# Nanobody replacements against a bacterial TfoX N-terminal domain-containing protein

The target was a bacterial TfoX N-terminal domain-containing protein.

Target sequence: MPRKPAGKSTLKSNRTSVRKSAPAPDRKSDGFTEFVLDQLAEVRGVTCRAMFGGYGLYQNATFFGIIHRGRLYFKTDERTRTAYVARGMKPFRPNSKQTLKSYYEVPVEVIEDAEQLVTWATQASA

Starting nanobody (VHH), numbered sequentially: QVQLVESGGGLVQAGGSLRLSCAASGFTSSNYVAAWFRRAPGKEREFVAAINLFFGTTYYTDSVKGRFTISRDHAKNTVSLQMNSLRPEDTAVYYCARARRSRRYDFTEGAAYWGQGTRVTVSA

The predicted pose of the binder on its target:
């Protein structure tokens, strides 16, 4: 489950993969994916596609993010990674044996602040 | 059609309590922030409290911290403001609002929906 247990989601999952639409069978993932896409609505060309047991986020042709099991990860480089690490964020581990060292979890306080999320997404897709 | 209906206002003595409620109907899943604002006589509308409906994170203006509590009832699609230790300066019309997006300290961007308000009067 996502790390935020406060709300209860009963949203049905019955979607196909389209722009800003995130049809996953997991109701928590569906709601989280919709939230993230709505927060990024002012970023032109953001789409998502099923991948890695979750969703990949693209700006036009550039893959910049991953949604997996209710968490959001953005592509980082040496310059941008510092802000993630300073907040205690960890790299994406799709399973117990693999780590995608370039992708770090986006903290909740950034996700829920649309201006910050857009800034971080723009950095990730640059 | 989106509707927000406030209730729970009234007259109360200083030191007393009131609980405001905001019932919402017609919303889709895309309205993720609920907030309370107030307008005192002769003053501009000011932010009181907000809650992110997805994460449950709460925010308060300094003058109400420790006295007011914003909460949600997801099953009833309502947001409440418990107001304790009320003071005469809390006298205002209180409005609930919903927004699709928020900035952490500016809850008016994207605010699309407002209730009509409920009056709270705190007598000295």
């Amino acid at each position: 489950m996502p790390r935020k247990p406060a709300g209860k989601s009963t949203l049905k999952s019955n979607r196909t993969s389209v722009r800003k639409s995130a049809p996953a069978p997991d109701r928590k993932s569906d709601g989280f994916t919709e939230f993230v896409l709505d927060q990024l609505a002012e970023v032109r060309g953001v789409t998502c596609r099923a991948m890695f047991g979750g969703y990949g986020l693209y700006q036009n042709a550039t893959f910049f993010g991953i949604i997996h099991r209710g968490r959001l990860y953005f592509k980082t480089d040496e310059r941008t990674r510092t802000a993630y690490v300073a907040r205690g964020m960890k790299p994406f581990r799709p399973n117990s044996k693999q780590t995608l060292k370039s992708y770090y979890e986006v903290p909740v306080e950034v996700i829920e602040d649309a201006e910050q999320l857009v800034t971080w997404a723009t950095q990730a897709s640059a | 059609q989106v509707q927000l209906v406030e209730s729970g206002g009234g007259l109360v003595q200083a030191g007393g309590s009131l609980r405001l409620s905001c019932a919402a109907s017609g919303f889709t899943s895309s309205n993720y922030v609920a907030a309370w604002f107030r307008r005192a006589p002769g003053k501009e509308r000011e932010f009181v409290a907000a809650i992110n409906l997805f994460f449950g994170t709460t925010y308060y203006t300094d003058s109400v911290k420790g006295r007011f509590t914003i909460s949600r009832d997801h099953a009833k699609n309502t947001v409440s403001l418990q107001m304790n230790s009320l003071r005469p300066e809390d006298t205002a019309v209180y409005y609930c609002a919903r927004a699709r997006r928020s900035r952490r300290y500016d809850f008016t961007e994207g605010a699309a929906y407002w209730g009509q308000g409920t009056r709270v009067t705190v007598s000295a």

All structures and binding changes described here were computed, not measured.

## R101Y + R103D

The first design carried R101->Y + R103->D, both in the binder's CDR3. R101 had rested against target Q39 and hydrogen-bonded to its backbone, while R103 had formed a salt bridge with target E115.

For this binder, the pair was predicted to hinder binding, so the starting nanobody remained the parent sequence. The variant could not be placed reliably on the target. Aspartate at 103 probably turned an attraction to target E115 into repulsion, although the two replacements were not tested separately.

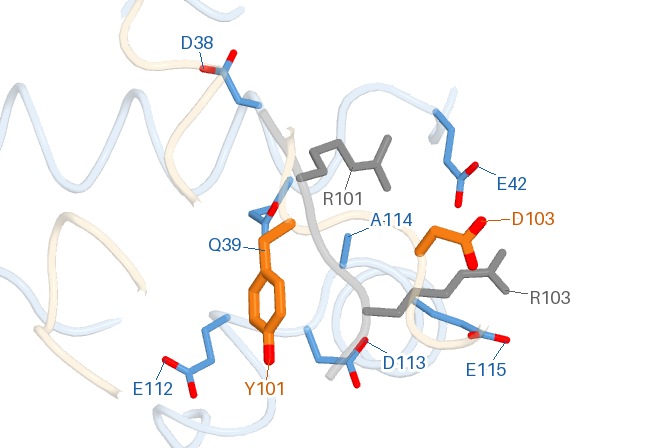
R101->Y + R103->D laid onto the parent pose near target Q39 and E115, with old side chains gray, new ones orange and target residues blue. Throughout, dashed lines are the polar contacts of just the one model drawn; a bond that most other predictions lack is treated as absent in the text.

## S30K + R101W

S30->K + R101->W changed a CDR1 serine with no stable target contact and the arginine that bonded to the backbone of target Q39.

The predicted change in binding was a decrease, and no dependable complex emerged. Tryptophan is rigid and uncharged, so it may have been a poor substitute for a flexible cation beside this acidic surface.

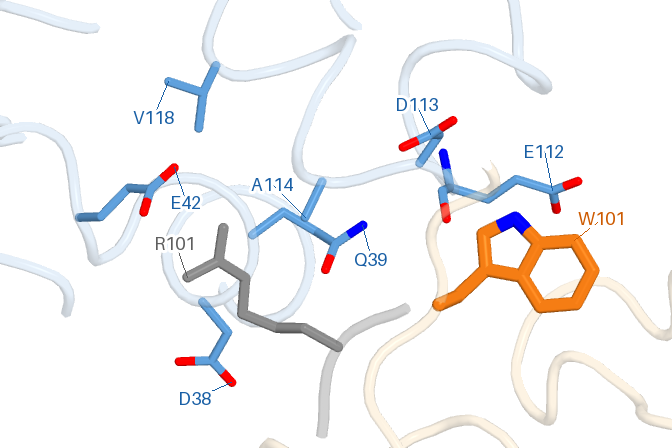
R101->W overlaid on the parent pose beside target D38, Q39 and E42.

## F55R + R100K

The binder was next altered by F55->R + R100->K. In CDR2, F55 had sat against target F35, V108, I111 and E112, while R100 in CDR3 had only grazed target D38.

Its modelled grip on the target loosened, and its position became uncertain. Placing a charge in a largely hydrophobic patch was the likelier cause, though the milder lysine replacement could have contributed.

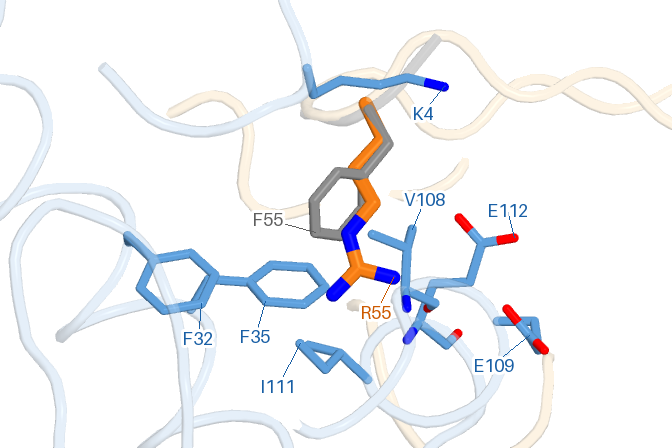
F55->R overlaid on the parent pose among target F35, V108, I111 and E112.

## S30T + F55Y + G56V

This design combined S30->T + F55->Y + G56->V. Of these binder positions, only F55 had made steady contact, at the patch around target V108 and I111.

Per the model, the combination probably lowered affinity, and it gave no trustworthy pose. The tyrosine hydroxyl may have been costly to bury, or valine may have restricted a loop shape that glycine allowed.

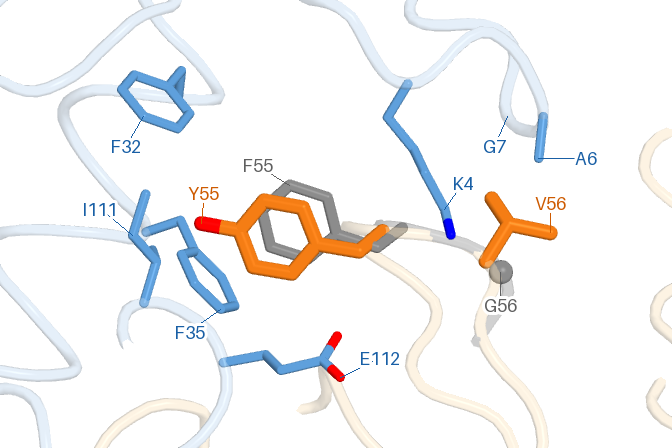
F55->Y + G56->V overlaid on the parent pose near target F32, F35 and I111.

## Y32A + R101N

Y32->A + R101->N shortened two binder side chains. Y32 in CDR1 had lain against target F35 and D38 and hydrogen-bonded to D38, and R101 had engaged target Q39.

In the computational screen, the pair was predicted to weaken binding. New contacts could not be assigned, but the shorter residues plausibly covered less of the target helix carrying F35, D38 and Q39.

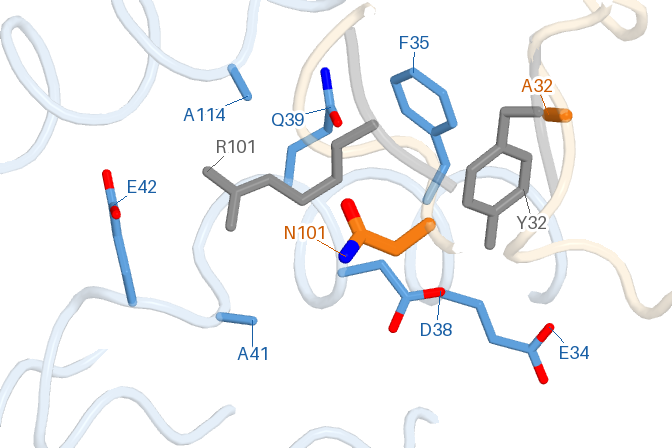
Y32->A + R101->N overlaid on the parent pose along target F35, D38 and Q39.

## N52F + D106N

N52->F + D106->N was also made on the starting nanobody. N52 in CDR2 had lightly brushed target F35 and E112, and D106 in CDR3 had no consistent partner.

These replacements were predicted to help binding, and the design became the parent sequence. F52 lay against target E112, while N106 stayed out of contact. The binder shifted, so that its S102 gained hydrogen bonds to target Q39 and the backbone of E112, and its F55 left target F35. The larger ring may have filled spare room at the interface, and removing a negative charge may also have suited the acidic site.

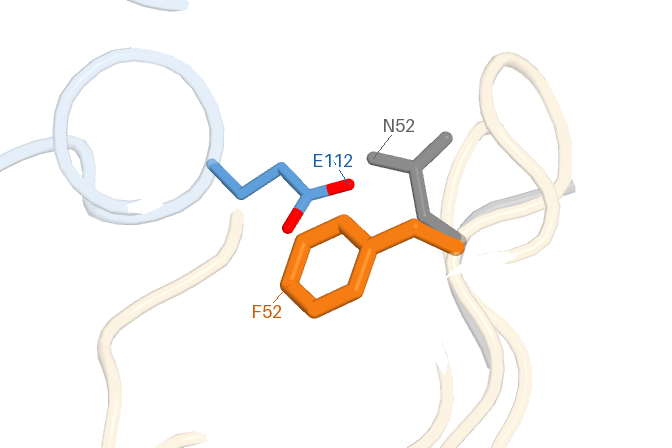
N52->F beside target E112, with the old binder laid onto the new pose.

## A99V + S102A + A112D

The new parent received A99->V + S102->A + A112->D, all in CDR3. Binder A99 and A112 had made no lasting contact. S102 had hydrogen-bonded to the backbone of target E112 and, through its own backbone, to target Q39 and A114.

The computed change in binding was an increase, and all three replacements were carried forward. A102 lost the bond to target E112 but kept those to Q39 and A114, suggesting that the serine hydroxyl was dispensable. Binder F52 gained contact with target F35, while binder V99 and D112 found no steady partner. A subtle adjustment of the loops may explain the gain, but no single replacement could be credited.

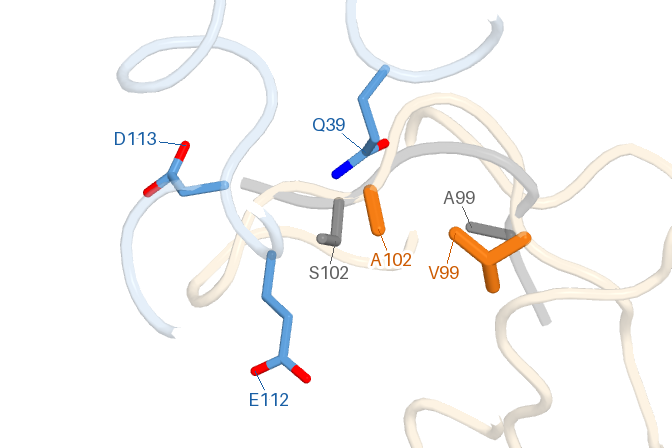
S102->A + A99->V with target Q39, E112 and D113.

## F54M + T57E + R103Q

The binder was altered by F54->M + T57->E + R103->Q. In CDR2, F54 had nestled against target G31, F32 and F35, and T57 had touched and hydrogen-bonded to target E112. R103 had paired with target E115.

Its predicted grip loosened greatly, leaving no reliable bound arrangement. Each replacement had a plausible cost: methionine removed an aromatic face, glutamate put like charges together, and glutamine could not form a salt bridge.

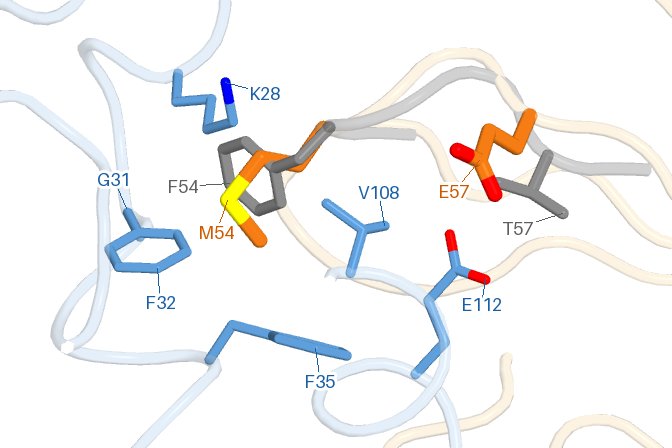
F54->M + T57->E with target G31, F32, F35 and E112.

## Y32V + F52I + A102H

This design introduced Y32->V + F52->I + A102->H. In the parent sequence, Y32 had contacted target E34, F35 and D38, and F52 had contacted target F35 and E112. The A102 backbone had bonded to target Q39 and A114.

According to the model, affinity probably fell sharply, and the binder's placement was unresolved. Losing the rings beside target F35 may have hurt, and histidine may have crowded a spot where the CDR3 backbone approached the target closely.

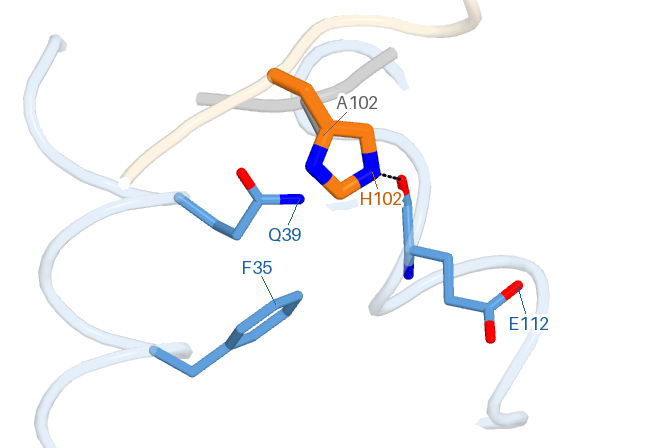
A102->H with target F35, Q39 and E112.

## V33K + R101V + R103M

V33->K + R101->V + R103->M added a charge to CDR1 and removed two from CDR3. V33 had just reached target F35, while R101 and R103 had formed salt bridges with target E42 and E115, respectively.

The screen predicted much weaker binding and yielded no convincing complex. Neither hydrophobic replacement could preserve a salt bridge, and lysine probably offered little compensation beside a phenylalanine.

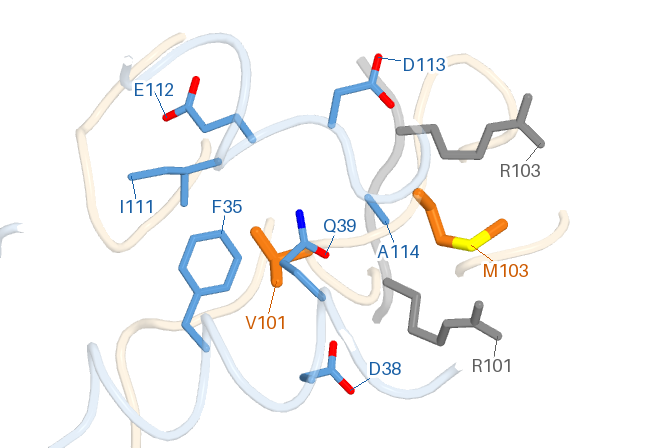
R101->V + R103->M overlaid on the parent pose near target D38, Q39, D113 and A114.

## S30D + R100E

S30->D + R100->E made two binder positions acidic. In this parent, S30 had hydrogen-bonded to target E34, and R100 had lain against target D38 in a salt bridge.

For this binder, the pair was expected to hinder binding severely. No pose was firm enough to interpret, but both replacements put a carboxylate where the parent faced one, making repulsion a likely explanation.

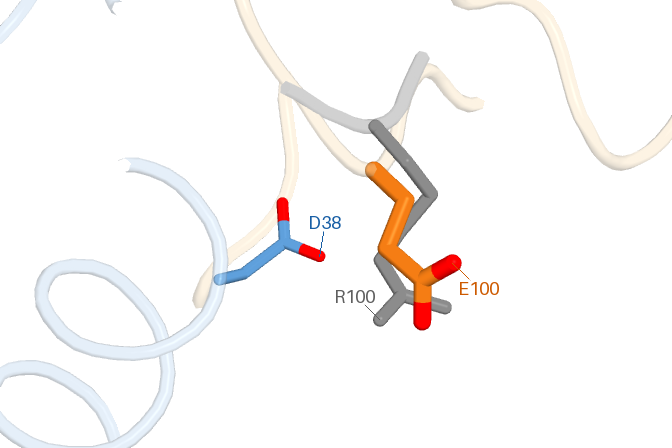
R100->E overlaid on the parent pose beside target D38.

## F52N + R103S + D112A

F52->N + R103->S + D112->A restored two starting residues and shortened an arginine. F52 had rested on target F35 and E112, and R103 had paired with target E115. Binder D112 had no regular contact.

The predicted effect on binding was a large decrease. In a shifted pose, N52 only skimmed target F35 and E112, S103 made marginal contact with target E112, D113 and A114, and binder A112 remained unengaged. The missing ring and the lost salt bridge may both have mattered.

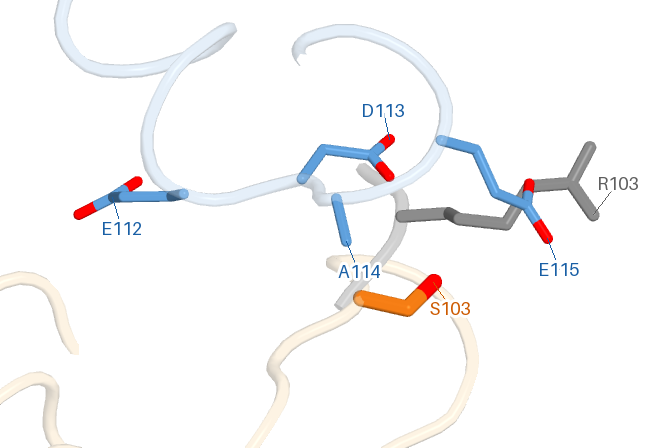
R103->S with target E112, D113, A114 and E115.

## F52N + G110S

The binder was altered by F52->N + G110->S, again exchanging the ring that lay against target F35 and E112. G110 in CDR3 had made no steady contact.

Its computed grip became far looser. The pose moved, with N52 contacting target E112 but no longer F35, and S110 finding no partner. Because R103 was retained, this pointed more directly to the value of F52, although serine at 110 might have affected loop shape.

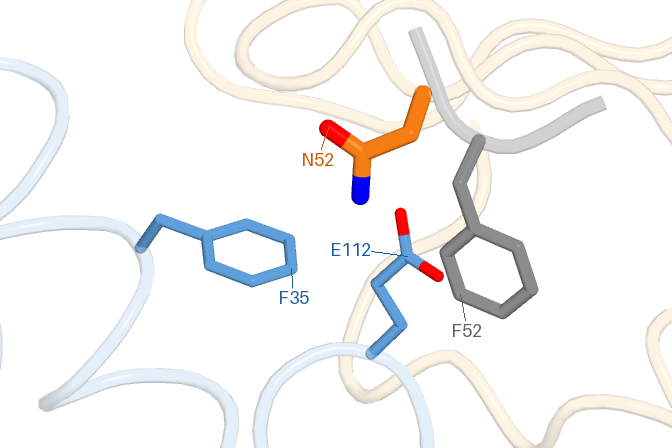
F52->N with target F35 and E112.

## Y32F + T57I + R103I

Y32->F + T57->I + R103->I made three binder side chains less polar. Y32 had touched target E34, F35 and D38, T57 had hydrogen-bonded to target E112, and R103 had bridged to target E115.

Per the model, these replacements probably lowered affinity a great deal, and the bound geometry was unclear. The isoleucine side chains could supply neither the hydrogen bond nor the salt bridge, which may have left target carboxylates without partners.

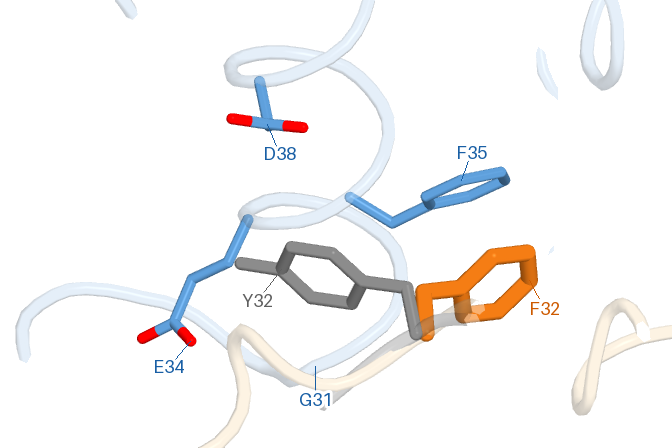
Y32->F overlaid on the parent pose near target E34, F35 and D38.

## S30G + F52G + T57S

This design carried S30->G + F52->G + T57->S. Binder S30 had bonded to target E34, F52 had covered target F35 and E112, and T57 had touched and bonded to target E112.

Binding was predicted to weaken markedly, with no well-defined complex. Glycine at 52 removed the side chain entirely, and the result was consistent with the other designs that gave up F52. Lost contacts at 30 and 57 may have added to the cost.

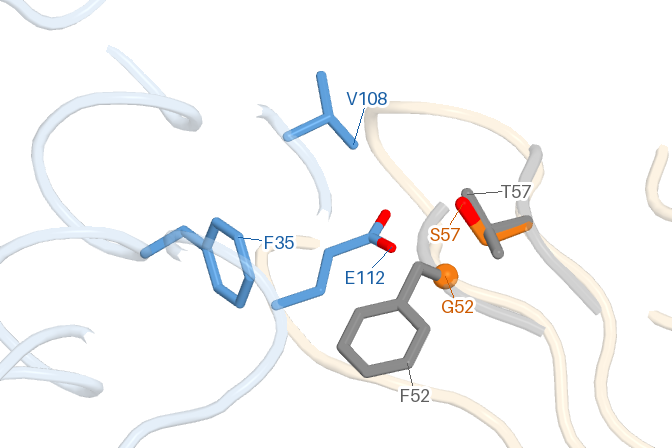
F52->G + T57->S overlaid on the parent pose near target F35, V108 and E112.

## Y32H + Y59R + F107Y

Y32->H + Y59->R + F107->Y changed one residue in each CDR. Y32 had lain against target E34, F35 and D38, Y59 had only glancing contact with target E112, and F107 had no stable contact.

For this binder, the combination was predicted to help binding greatly, and it became the parent sequence. H32 kept contact with target E34 and F35 but not D38, while neither R59 nor Y107 engaged the target steadily. The pose shifted: binder V33 settled against target F35, the R104 backbone bonded to target D113, and F55 lost contact with target E112. R103 now paired with target E42.

The smaller ring at 32 may have allowed closer seating, and R59 may have added long-range attraction to the acidic surface. The new side chains' own contacts did not explain the size of the gain.

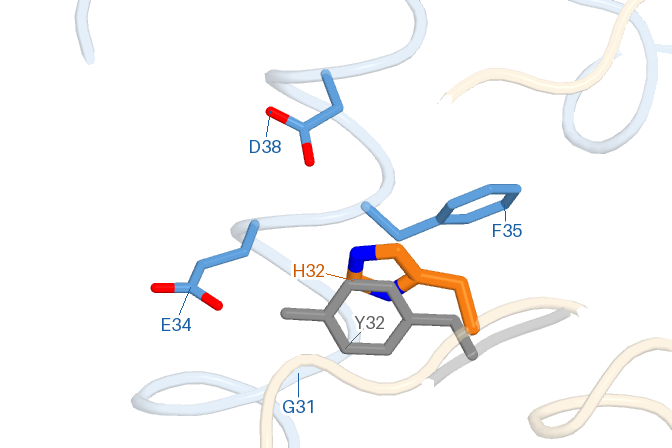
Y32->H near target E34, F35 and D38, with the old binder laid onto the new pose.

## V33M + T58L + R101N

This parent received V33->M + T58->L + R101->N. V33 had touched target F35, while T58 in CDR2 had no steady partner. R101 had lain across target D38, Q39 and A114, bonded to the backbones of D38 and Q39, and formed a salt bridge with target E42.

The modelled change in binding was a decrease. The binder moved, M33 and L58 made no consistent contact, and N101 kept only the hydrogen bond to the backbone of target D38. Asparagine probably lacked the reach and charge for the rest, and methionine may have fitted poorly beside target F35.

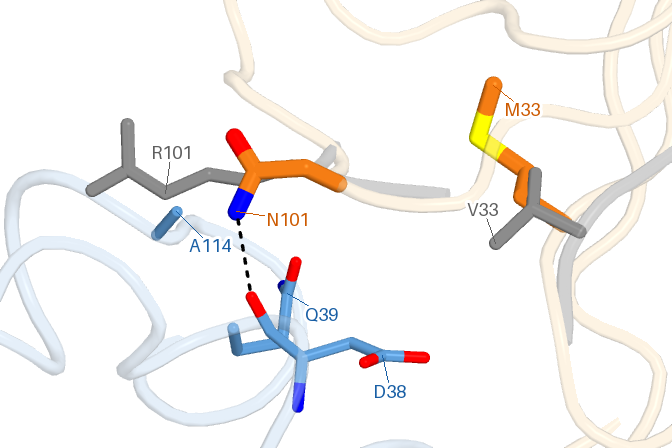
V33->M + R101->N with target D38, Q39 and A114, the old binder laid onto the new pose.

## F55W + T57Y + R103D

The binder was altered by F55->W + T57->Y + R103->D. F55 had occupied the patch formed by target F32, V108 and I111, T57 had bonded to target E112, and R103 had paired with target E42.

Its predicted grip loosened sharply, and no credible pose was found. The bulkier CDR2 residues may have crowded the interface, while aspartate probably repelled target E42.

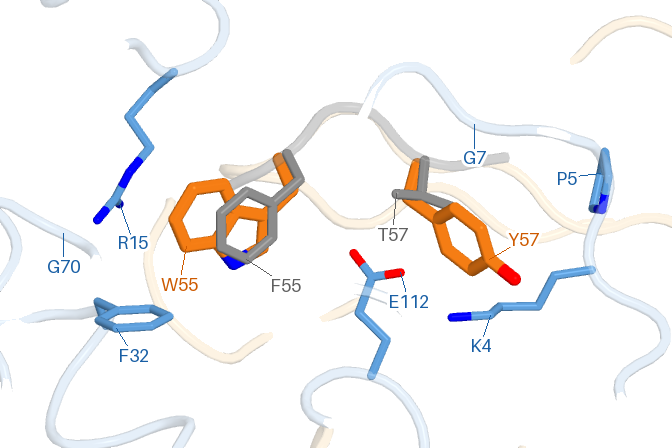
F55->W + T57->Y overlaid on the parent pose near target F32, G70 and E112.

## The resulting sequence

The best design carried Y32->H + N52->F + Y59->R + A99->V + S102->A + D106->N + F107->Y + A112->D. It was predicted to bind far better than the starting nanobody, and its interface was modelled with confidence.

Final sequence: QVQLVESGGGLVQAGGSLRLSCAASGFTSSNHVAAWFRRAPGKEREFVAAIFLFFGTTRYTDSVKGRFTISRDHAKNTVSLQMNSLRPEDTAVYYCARVRRARRYNYTEGADYWGQGTRVTVSA

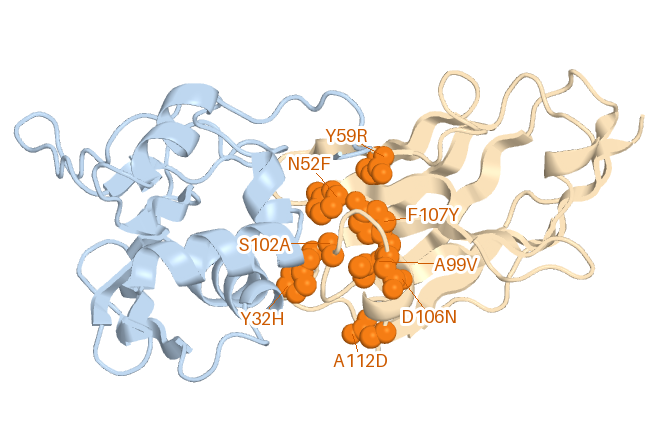
The whole final complex, with the target pale blue, the binder pale orange and side chains that differ from the start as orange spheres.

## What this target wants from a binder

The predictions favored an aromatic CDR2 against the hydrophobic faces of the target's helices. Binder F52, F54 and F55 together covered target F32, F35, V108 and I111, with H32 and V33 also meeting target F35.

Around this core, they favored partners for the target's acidic residues: small hydroxyl side chains at binder 30 and 57 for target E34 and E112, and arginines at binder 100, 101 and 103 for target D38 and E42. A small residue at binder 102 appeared to suit its backbone bonds to target Q39 and A114.

The predictions disfavored designs that put acidic residues opposite target carboxylates, replaced those arginines, removed the rings at 52 or 54, or made 55 larger or more polar. Every design changed several residues at once, so these preferences remained inferences, best supported where a pattern recurred, as at binder 52, 55, 57, 101 and 103.